A nanobody against hydrogenase maturation factor HypA

Target, HypA from Thermanaeromonas toyohensis: MHELSLMQSVINLVEEKAKAYGLVKVTKIKLVVGKMTMAFPEALEMAFSALSRGTVAQSAKLEIEQREVRLRCPNCELEFVPELPYFTCLRCGHVAYQFIQGRELYLEYFEGEGEG

Starting nanobody, numbered sequentially along the chain rather than by an antibody scheme: QVQLVESGGGLVQAGGSLRLSCAASGRTLSTYNTGWFRQAPGKEREFVAAISWIGGDTYYADSVKGRFTISRDNAKNTVYLQMNSLKPEDTAVYYCAADESDIVPLPSDNLYDYWGQGTQVTVSS

Predicted structure:
């Protein structure tokens, strides 16, 4: 499952960095996910619930910012939100292939607590 | 352990271009996310650009979008930052950074484990 593999990578990164920083509990994880990644928030939440058990992140708030697809037309340079699944320019009809956003996939930050 | 060395910095007039290089040794960059950060005098280090090792996706700070391009040449074990339309505000020490995670960490510099020594870029008006 795409979201399971992605979330495993996120948890691995968070665990590694939390250990390096001396954190014993992760309280928040912020992801930015573009719609073109086909990583859906509900599936990511389910993957997080399953994969975070027994880790420092098990009680963390998972925050997912989903980014809309925006394209730039190569012919007339209009920036637009496409009517998926069609990638044609809303002004001139040319096929647009330049993404302004919508392919993001990154961990923006996480927060945690050290030993008191 | 990967070692990173930046080069290509210098003095350039506003509107000009520079290409920074980040050459890696010790390990190949093919399994590292790589990023550029910069620090101006008296300011905090800020994110500039990154390229993921999985998929090769690129990410940019809003202040440089459309002007800067990050790229990777795995055969030369080098990451580049092409900087066009330079402004005085781009004056800073530019650092190359690398991280061995499957997901790229942005914009937090504290999530990158390996750093170069930096190269100075000065943009005169």
């Amino acid at each position: 499952m795409h979201e399971l593999s992605l979330m495993q990578s996120v948890i691995n990164l968070v665990e590694e960095k939390a250990k390096a920083y001396g954190l014993v509990k992760v309280t928040k994880i912020k992801l930015v996910v573009g719609k073109m990644t086909m990583a859906f928030p509900e599936a990511l939440e389910m993957a997080f619930s399953a994969l975070s058990r027994g880790t420092v992140a098990q009680s963390a708030k998972l925050e997912i910012e989903q980014r809309e697809v925006r394209l730039r037309c190569p012919n007339c340079e209009l920036e637009f939100v496409p009517e998926l699944p069609y990638f044609t320019c809303l002004r001139c009809g040319h096929v647009a292939y330049q993404f302004i956003q919508g392919r993001e996939l990154y961990l923006e930050y996480f927060e945690g607590e050290g030993e008191g | 352990q990967v070692q990173l060395v930046e080069s290509g910095g210098g003095l350039v007039q506003a509107g000009g271009s520079l290409r920074l290089s980040c050459a890696a040794s010790g390990r190949t960059l093919s399994t590292y996310n790589t990023g550029w950060f910069r620090q101006a005098p008296g300011k905090e280090r800020e994110f500039v650009a990154a390229i993921s090792w999985i998929g090769g996706d690129t990410y940019y700070a809003d202040s440089v979008k459309g002007r800067f391009t990050i790229s990777r040449d795995n055969a030369k074990n080098t990451v580049y930052l092409q900087m066009n339309s330079l402004k005085p505000e781009d004056t800073a020490v530019y650092y190359c950074a690398a991280d061995e995670s499957d997901i790229v960490p942005l914009p937090s510099d504290n999530l990158y484990d390996y750093w170069g020594q930096g190269t100075q870029v000065t943009v005169s008006s």

All structures and effects on binding described here are computed predictions, not measurements.

Round 1. Effect of Val104Thr on predicted target engagement: comparable to the parent. The parent, meaning the best design so far, is at this point the starting nanobody. The mutation lies in the binder's third hypervariable loop, CDR3, and replaces a methyl group with a hydroxyl while keeping the branched shape. Neither design can be placed on HypA with confidence, so there are no reliable contacts to compare. The parent is retained.

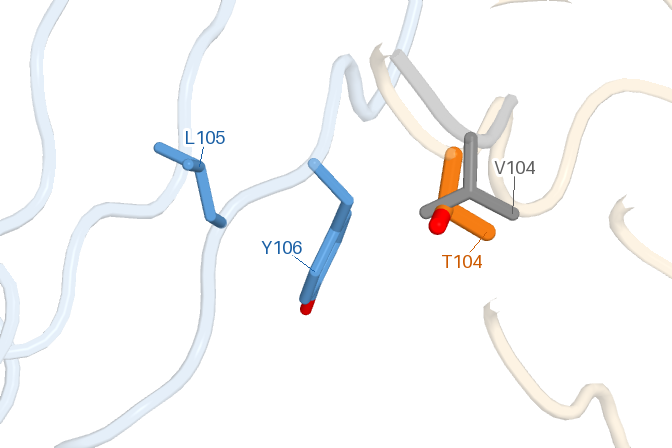
Binder mutation Val104Thr with target Leu105 and Tyr106, showing the old side chain in gray, the new one in orange and target residues in blue. In every panel, a dashed line is a polar contact in that particular model; some don't hold up in repeat predictions, and the text doesn't count them.

Round 2. The binder bearing Val104Tyr is predicted to engage the target less tightly than the parent does. The same CDR3 position now holds a large aromatic ring. Since threonine makes little difference, the added bulk may be the difficulty, but the binding mode is uncertain before and after, and no clash can be identified. Val104 stays.

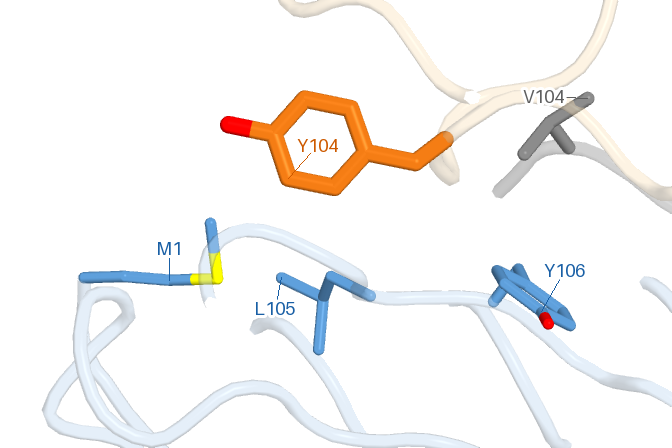
Binder mutation Val104Tyr with target Met1, Leu105 and Tyr106.

Round 3. When it comes to Ser101Met, predicted binding gets worse. A small polar side chain in CDR3 gives way to a long, flexible, hydrophobic one. Methionine can adapt to many nonpolar pockets, but the variant finds no well-defined position on HypA, and the cause of the decline is unclear. The mutation is dropped.

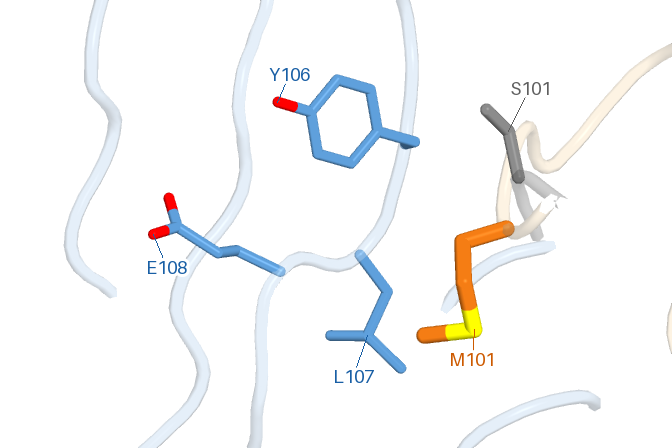
Binder mutation Ser101Met with target Tyr106, Leu107 and Glu108, the parent superposed on the variant's pose.

Round 4. Ser101Val+Leu106Ile in the binder is expected to lower affinity for the target. Both mutations introduce side chains that branch next to the backbone, which restricts the conformations available to CDR3. The docking remains unresolved, and the loss cannot be assigned to either mutation individually. Neither is carried forward.

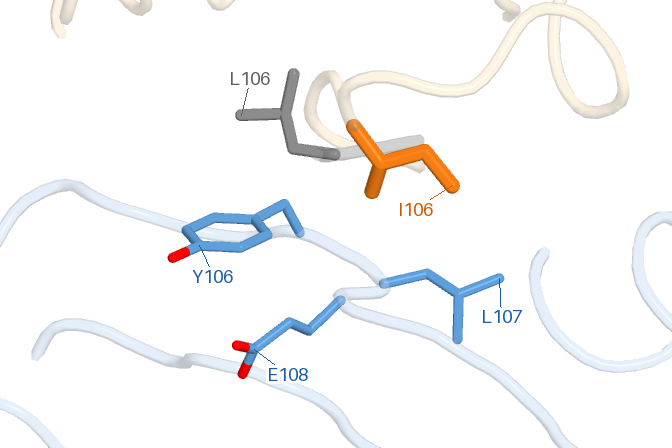
Binder mutation Leu106Ile with target Tyr106, Leu107 and Glu108.

Round 5. Effect of Ser108Trp on predicted target engagement: reduced relative to the parent. One of the smallest side chains is replaced by the largest, and this CDR3 position loses its hydroxyl. The site may favor a small polar residue, although without a dependable model of either complex that is only a conjecture. Ser108 is kept.

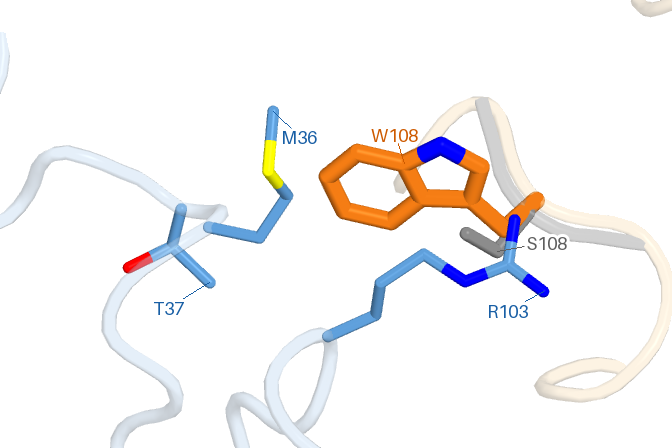
Binder mutation Ser108Trp with target Met36, Thr37 and Arg103, the parent superposed on the variant's pose.

Round 6. The binder bearing Asp99Thr+Ile103Leu is predicted to engage the target less tightly than the parent does. The first mutation removes a negative charge near the start of CDR3, and the second moves the branch point of a hydrophobic side chain without changing its size. No trustworthy interface emerges to show which matters, and the pair is discarded.

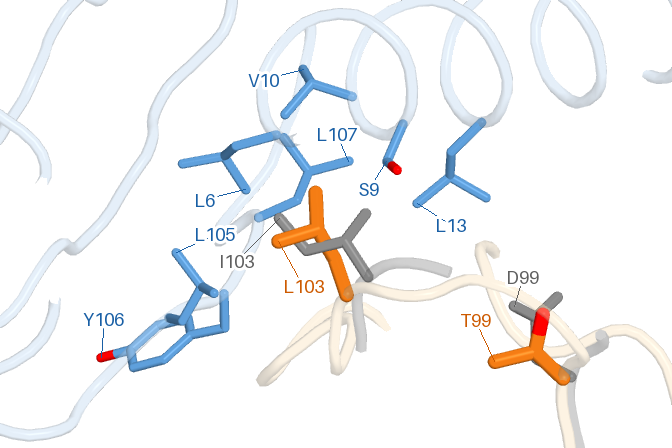
Binder mutations Asp99Thr+Ile103Leu with target Leu6, Ser9, Val10, Leu13, Leu105, Tyr106 and Leu107.

Round 7. With Leu111Met, predicted binding stays about where it was. This is a conservative exchange late in CDR3, preserving hydrophobic character and approximate volume while adding flexibility. That similarity may account for the neutral result, though the nanobody's placement on HypA is still uncertain. The parent is unchanged.

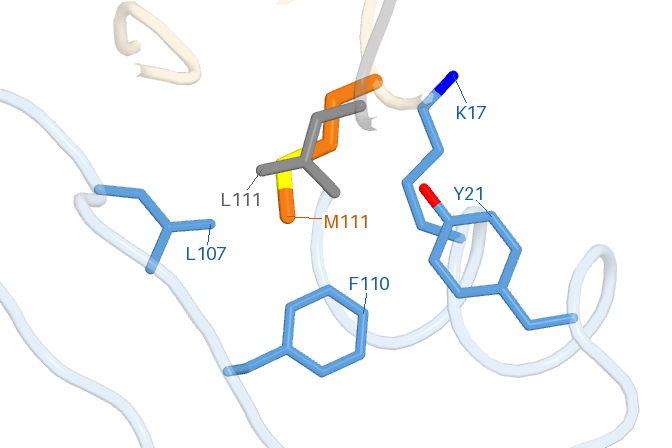
Binder mutation Leu111Met with target Lys17, Tyr21, Leu107 and Phe110.

Round 8. Tyr59Gln+Leu111Lys in the binder is expected to lower affinity for the target. The pair removes an aromatic ring from CDR2 and puts a positive charge in place of a hydrophobic CDR3 residue. Both changes reduce the nonpolar surface available for burial, but their effects are not separated and there are no firm contacts to consult. Tyr59 and Leu111 remain.

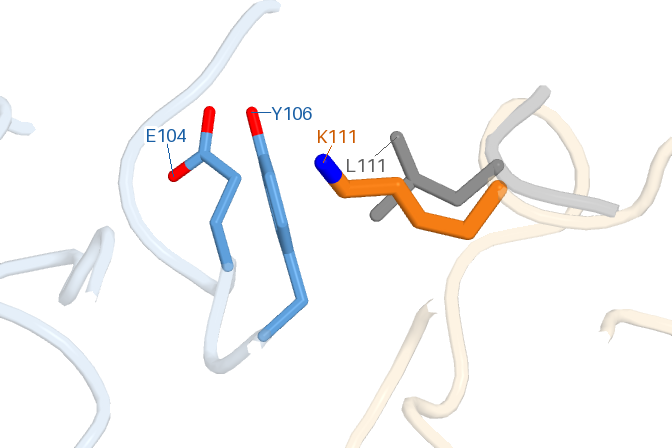
Binder mutation Leu111Lys with target Glu104 and Tyr106, the parent superposed on the variant's pose.

Round 9. Effect of Ile103Glu on predicted target engagement: reduced relative to the parent. A hydrophobic side chain in the middle of CDR3 becomes a carboxylate, which is costly to remove from water unless it finds a polar partner. The result would fit a position that needs to be nonpolar, but neither complex is defined well enough to demonstrate this. Ile103 is retained.

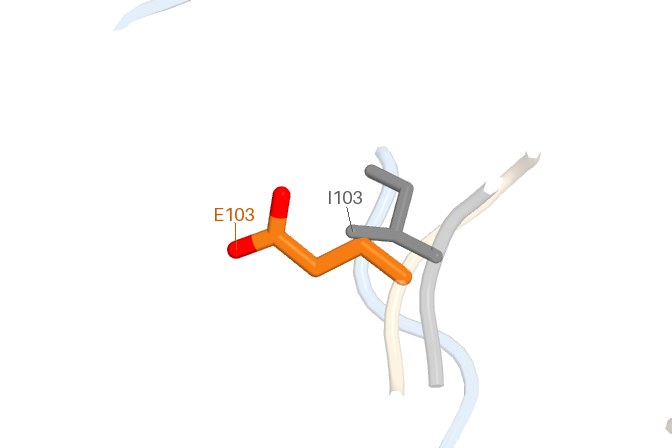
Binder mutation Ile103Glu, the parent superposed on the variant's pose, with no target residue close enough to be drawn.

Round 10. The binder bearing Asp102Tyr+Leu111Val is predicted to engage the target less tightly than the parent does. Within CDR3, an acidic residue becomes aromatic and a hydrophobic residue becomes shorter. Either could be responsible, and the binding geometry is again too uncertain to offer an explanation. Both mutations are set aside.

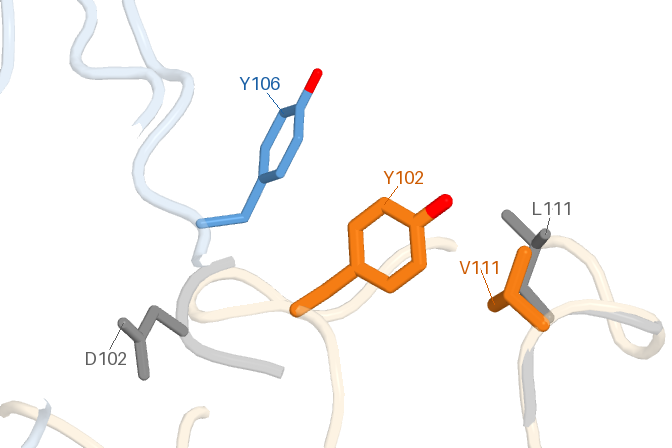
Binder mutations Asp102Tyr+Leu111Val with target Tyr106, the parent superposed on the variant's pose.

Round 11. As for Asp102Phe+Pro107Ser, predicted binding gets worse. Binder position 102 again receives an aromatic ring, this time alongside the removal of a proline that constrains the CDR3 backbone. No convincing docked arrangement results. Both variants with an aromatic residue at 102 fare poorly, but each carries a second mutation, so the ring itself cannot be blamed. The starting nanobody is still the parent.

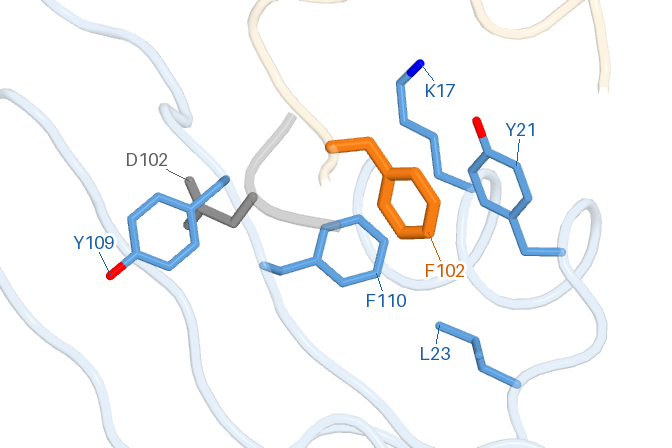
Binder mutation Asp102Phe with target Lys17, Tyr21, Leu23, Tyr109 and Phe110, the parent superposed on the variant's pose.

Round 12. Asn110Trp in the binder is expected to raise affinity for the target substantially. Whereas the parent has no settled position on HypA, the variant docks in a defined way. Trp110, in CDR3, rests against target Tyr21, in a helix, and target Phe110, in a strand, and its backbone forms a hydrogen bond with Tyr21. An indole ring is chemically well matched to these aromatic neighbors and may help this version of the loop settle, although the contacts alone do not establish that the ring is required. The variant becomes the parent.

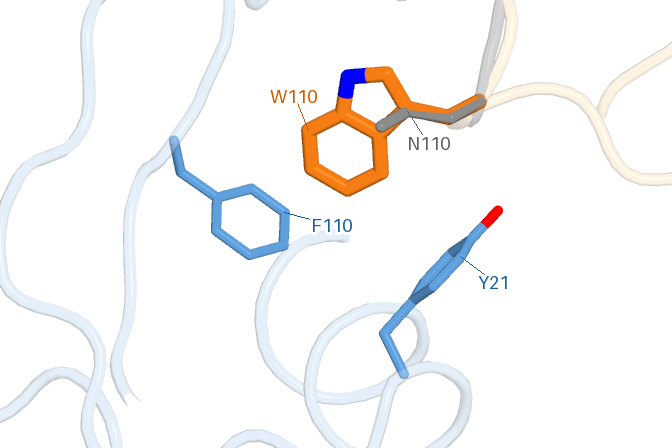
Binder mutation Asn110Trp with target Tyr21 and Phe110.

Round 13. Effect of Ser108Ile on predicted target engagement: greatly reduced relative to the parent. In the parent, binder Ser108 forms a hydrogen bond to the backbone of target Glu108, in a strand. Isoleucine has no hydroxyl and is bulkier, and with it the complex loses its well-defined arrangement altogether. Together with the tryptophan result in round 5, this suggests that a large nonpolar side chain is poorly accommodated so close to the target's backbone. Ser108 stays.

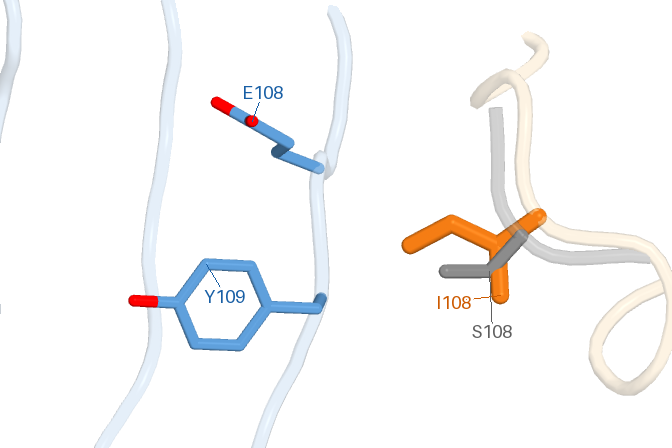
Binder mutation Ser108Ile with target Glu108 and Tyr109, the variant superposed on the parent's pose.

Round 14. The binder bearing Pro105Thr is predicted to engage the target more tightly than the parent does. Binder Pro105 only grazes target Leu107, whereas Thr105 sits firmly against that strand residue. Threonine offers a methyl group for nonpolar contact and is also more compatible than proline with an extended backbone. Either property could help CDR3 lie along the target strand. Thr105 joins Trp110 in the new parent.

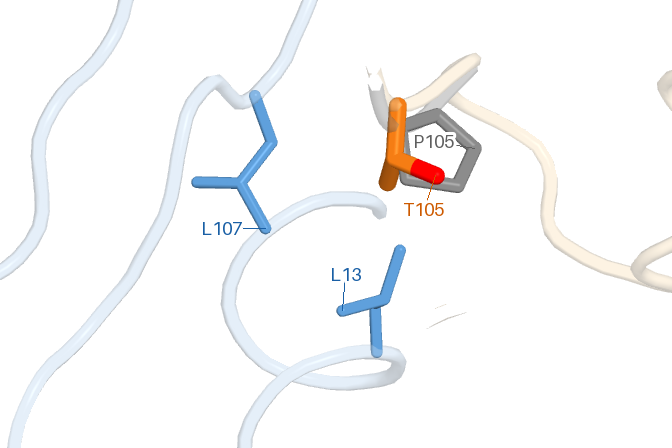
Binder mutation Pro105Thr with target Leu13 and Leu107.

Round 15. In the case of Ser108Asp, predicted binding gets much worse. The hydrogen bond from binder Ser108 to the backbone of target Glu108 disappears, and the aspartate makes only glancing contact with Glu108 and Tyr109. A carboxylate cannot donate a hydrogen bond as a hydroxyl can, and here it brings negative charge close to an acidic residue. Polarity alone therefore seems insufficient: tryptophan, isoleucine and aspartate all fall short, pointing to a preference for something small and uncharged. The mutation is rejected.

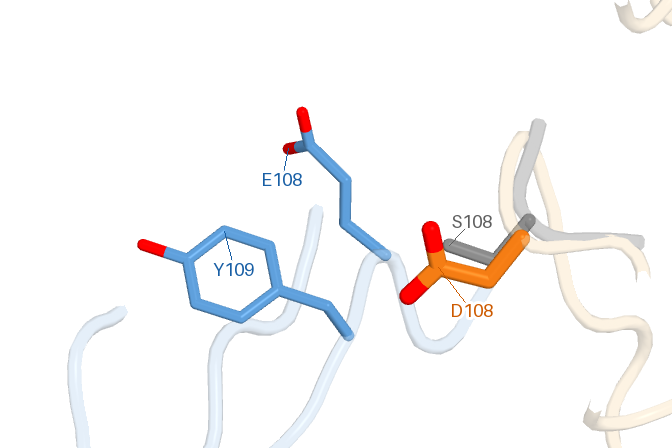
Binder mutation Ser108Asp with target Glu108 and Tyr109.

Round 16. Asp99Asn+Val104Ile in the binder is expected to raise affinity for the target. At binder position 99, a salt bridge with target Lys17 becomes a neutral hydrogen bond to the same helical residue. Ile104 preserves the interactions of Val104, lying against target Tyr106 and forming a backbone-to-backbone hydrogen bond with target Leu107. The neighboring binder residue Ile103 gains contact with target Ser9. A slightly larger hydrophobic side chain may seat the loop more closely, or the amide may be easier to bury than the acid, but the mutations are not tested separately and neither can take the credit. Both are carried forward.

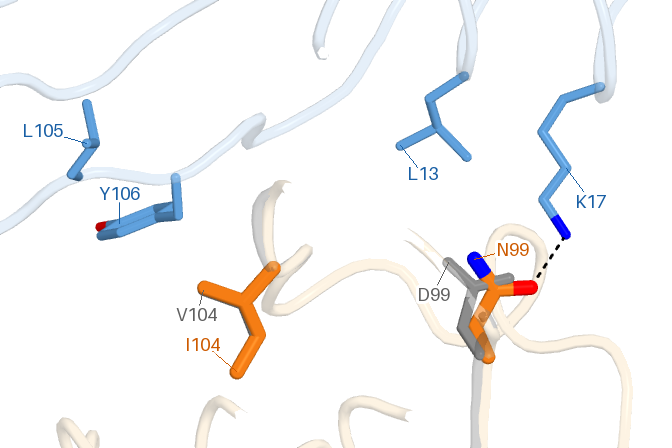
Binder mutations Asp99Asn+Val104Ile with target Leu13, Lys17, Leu105 and Tyr106.

Round 17. Effect of Trp110Asp on predicted target engagement: comparable to the parent. Asp110 keeps the backbone hydrogen bond to target Tyr21 but gives up the ring's contacts with Tyr21 and Phe110. Binder Leu111 now leans against Tyr21, perhaps compensating in part, while binder Ser108 loses its hydrogen bond to the backbone of target Glu108. The tryptophan that brings such a large gain in round 12 thus appears dispensable in this parent, possibly because the intervening mutations help hold the loop in place. The result also suggests that the penalties at binder position 108 reflect the size or charge of the replacements, beyond the loss of a hydrogen bond. With no clear gain, Trp110 is retained.

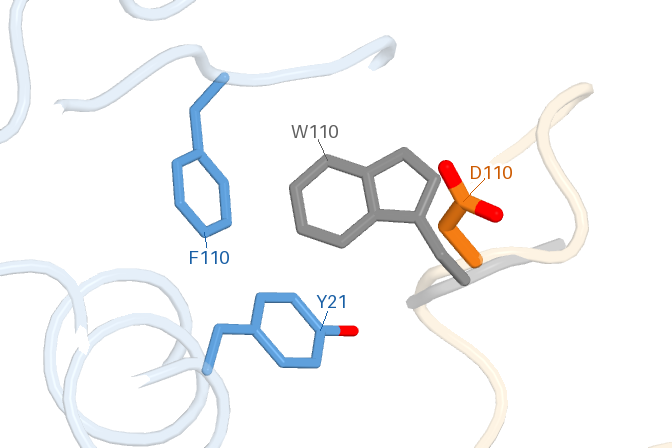
Binder mutation Trp110Asp with target Tyr21 and Phe110.

The best design overall is that of round 16, carrying Asp99Asn+Val104Ile+Pro105Thr+Asn110Trp. It has a confidently modelled interface and is predicted to bind far better than the starting nanobody.

Final sequence: QVQLVESGGGLVQAGGSLRLSCAASGRTLSTYNTGWFRQAPGKEREFVAAISWIGGDTYYADSVKGRFTISRDNAKNTVYLQMNSLKPEDTAVYYCAANESDIITLPSDWLYDYWGQGTQVTVSS

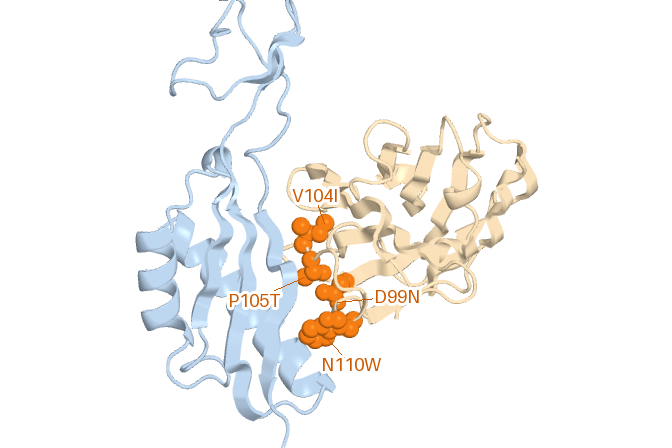
The whole final complex, with the target in pale blue, the binder in pale orange and the side chains that differ from the start as orange spheres.

The predictions favor a binder whose CDR3 runs along the HypA strand spanning Leu105 to Phe110 while also covering the adjacent helix. Binder Ile104 and Leu106 pair through their backbones with target Leu107, and their side chains lie against target Tyr106. Medium-sized aliphatic residues suit these positions, and threonine is preferred to proline between them. Binder Ile103 supplies a hydrophobic link between Ser9, Val10 and Leu13 of the helix and Tyr106 of the strand. From CDR2, the aromatic Tyr59 contacts target Glu104 and Tyr106 and hydrogen-bonds to the backbone of target Leu105.

Further along, the predictions favor a small, uncharged serine at binder position 108, beside the backbone of target Glu108. Binder Trp110 covers target Tyr21 and Phe110, although aspartate does about as well once the other mutations are present. Binder Leu111 provides nonpolar contact with target Lys17 and Phe110 and a backbone hydrogen bond to Lys17. That lysine also has polar partners in binder Asn99 and Asp113, the latter forming a salt bridge despite lying near the like-charged target Glu16.

The changes most clearly disfavored are bulky or acidic replacements for binder Ser108. Glutamate at binder position 103, tyrosine at 104 and methionine at 101 are also predicted to weaken binding, though that evidence comes from designs whose placement on HypA is uncertain.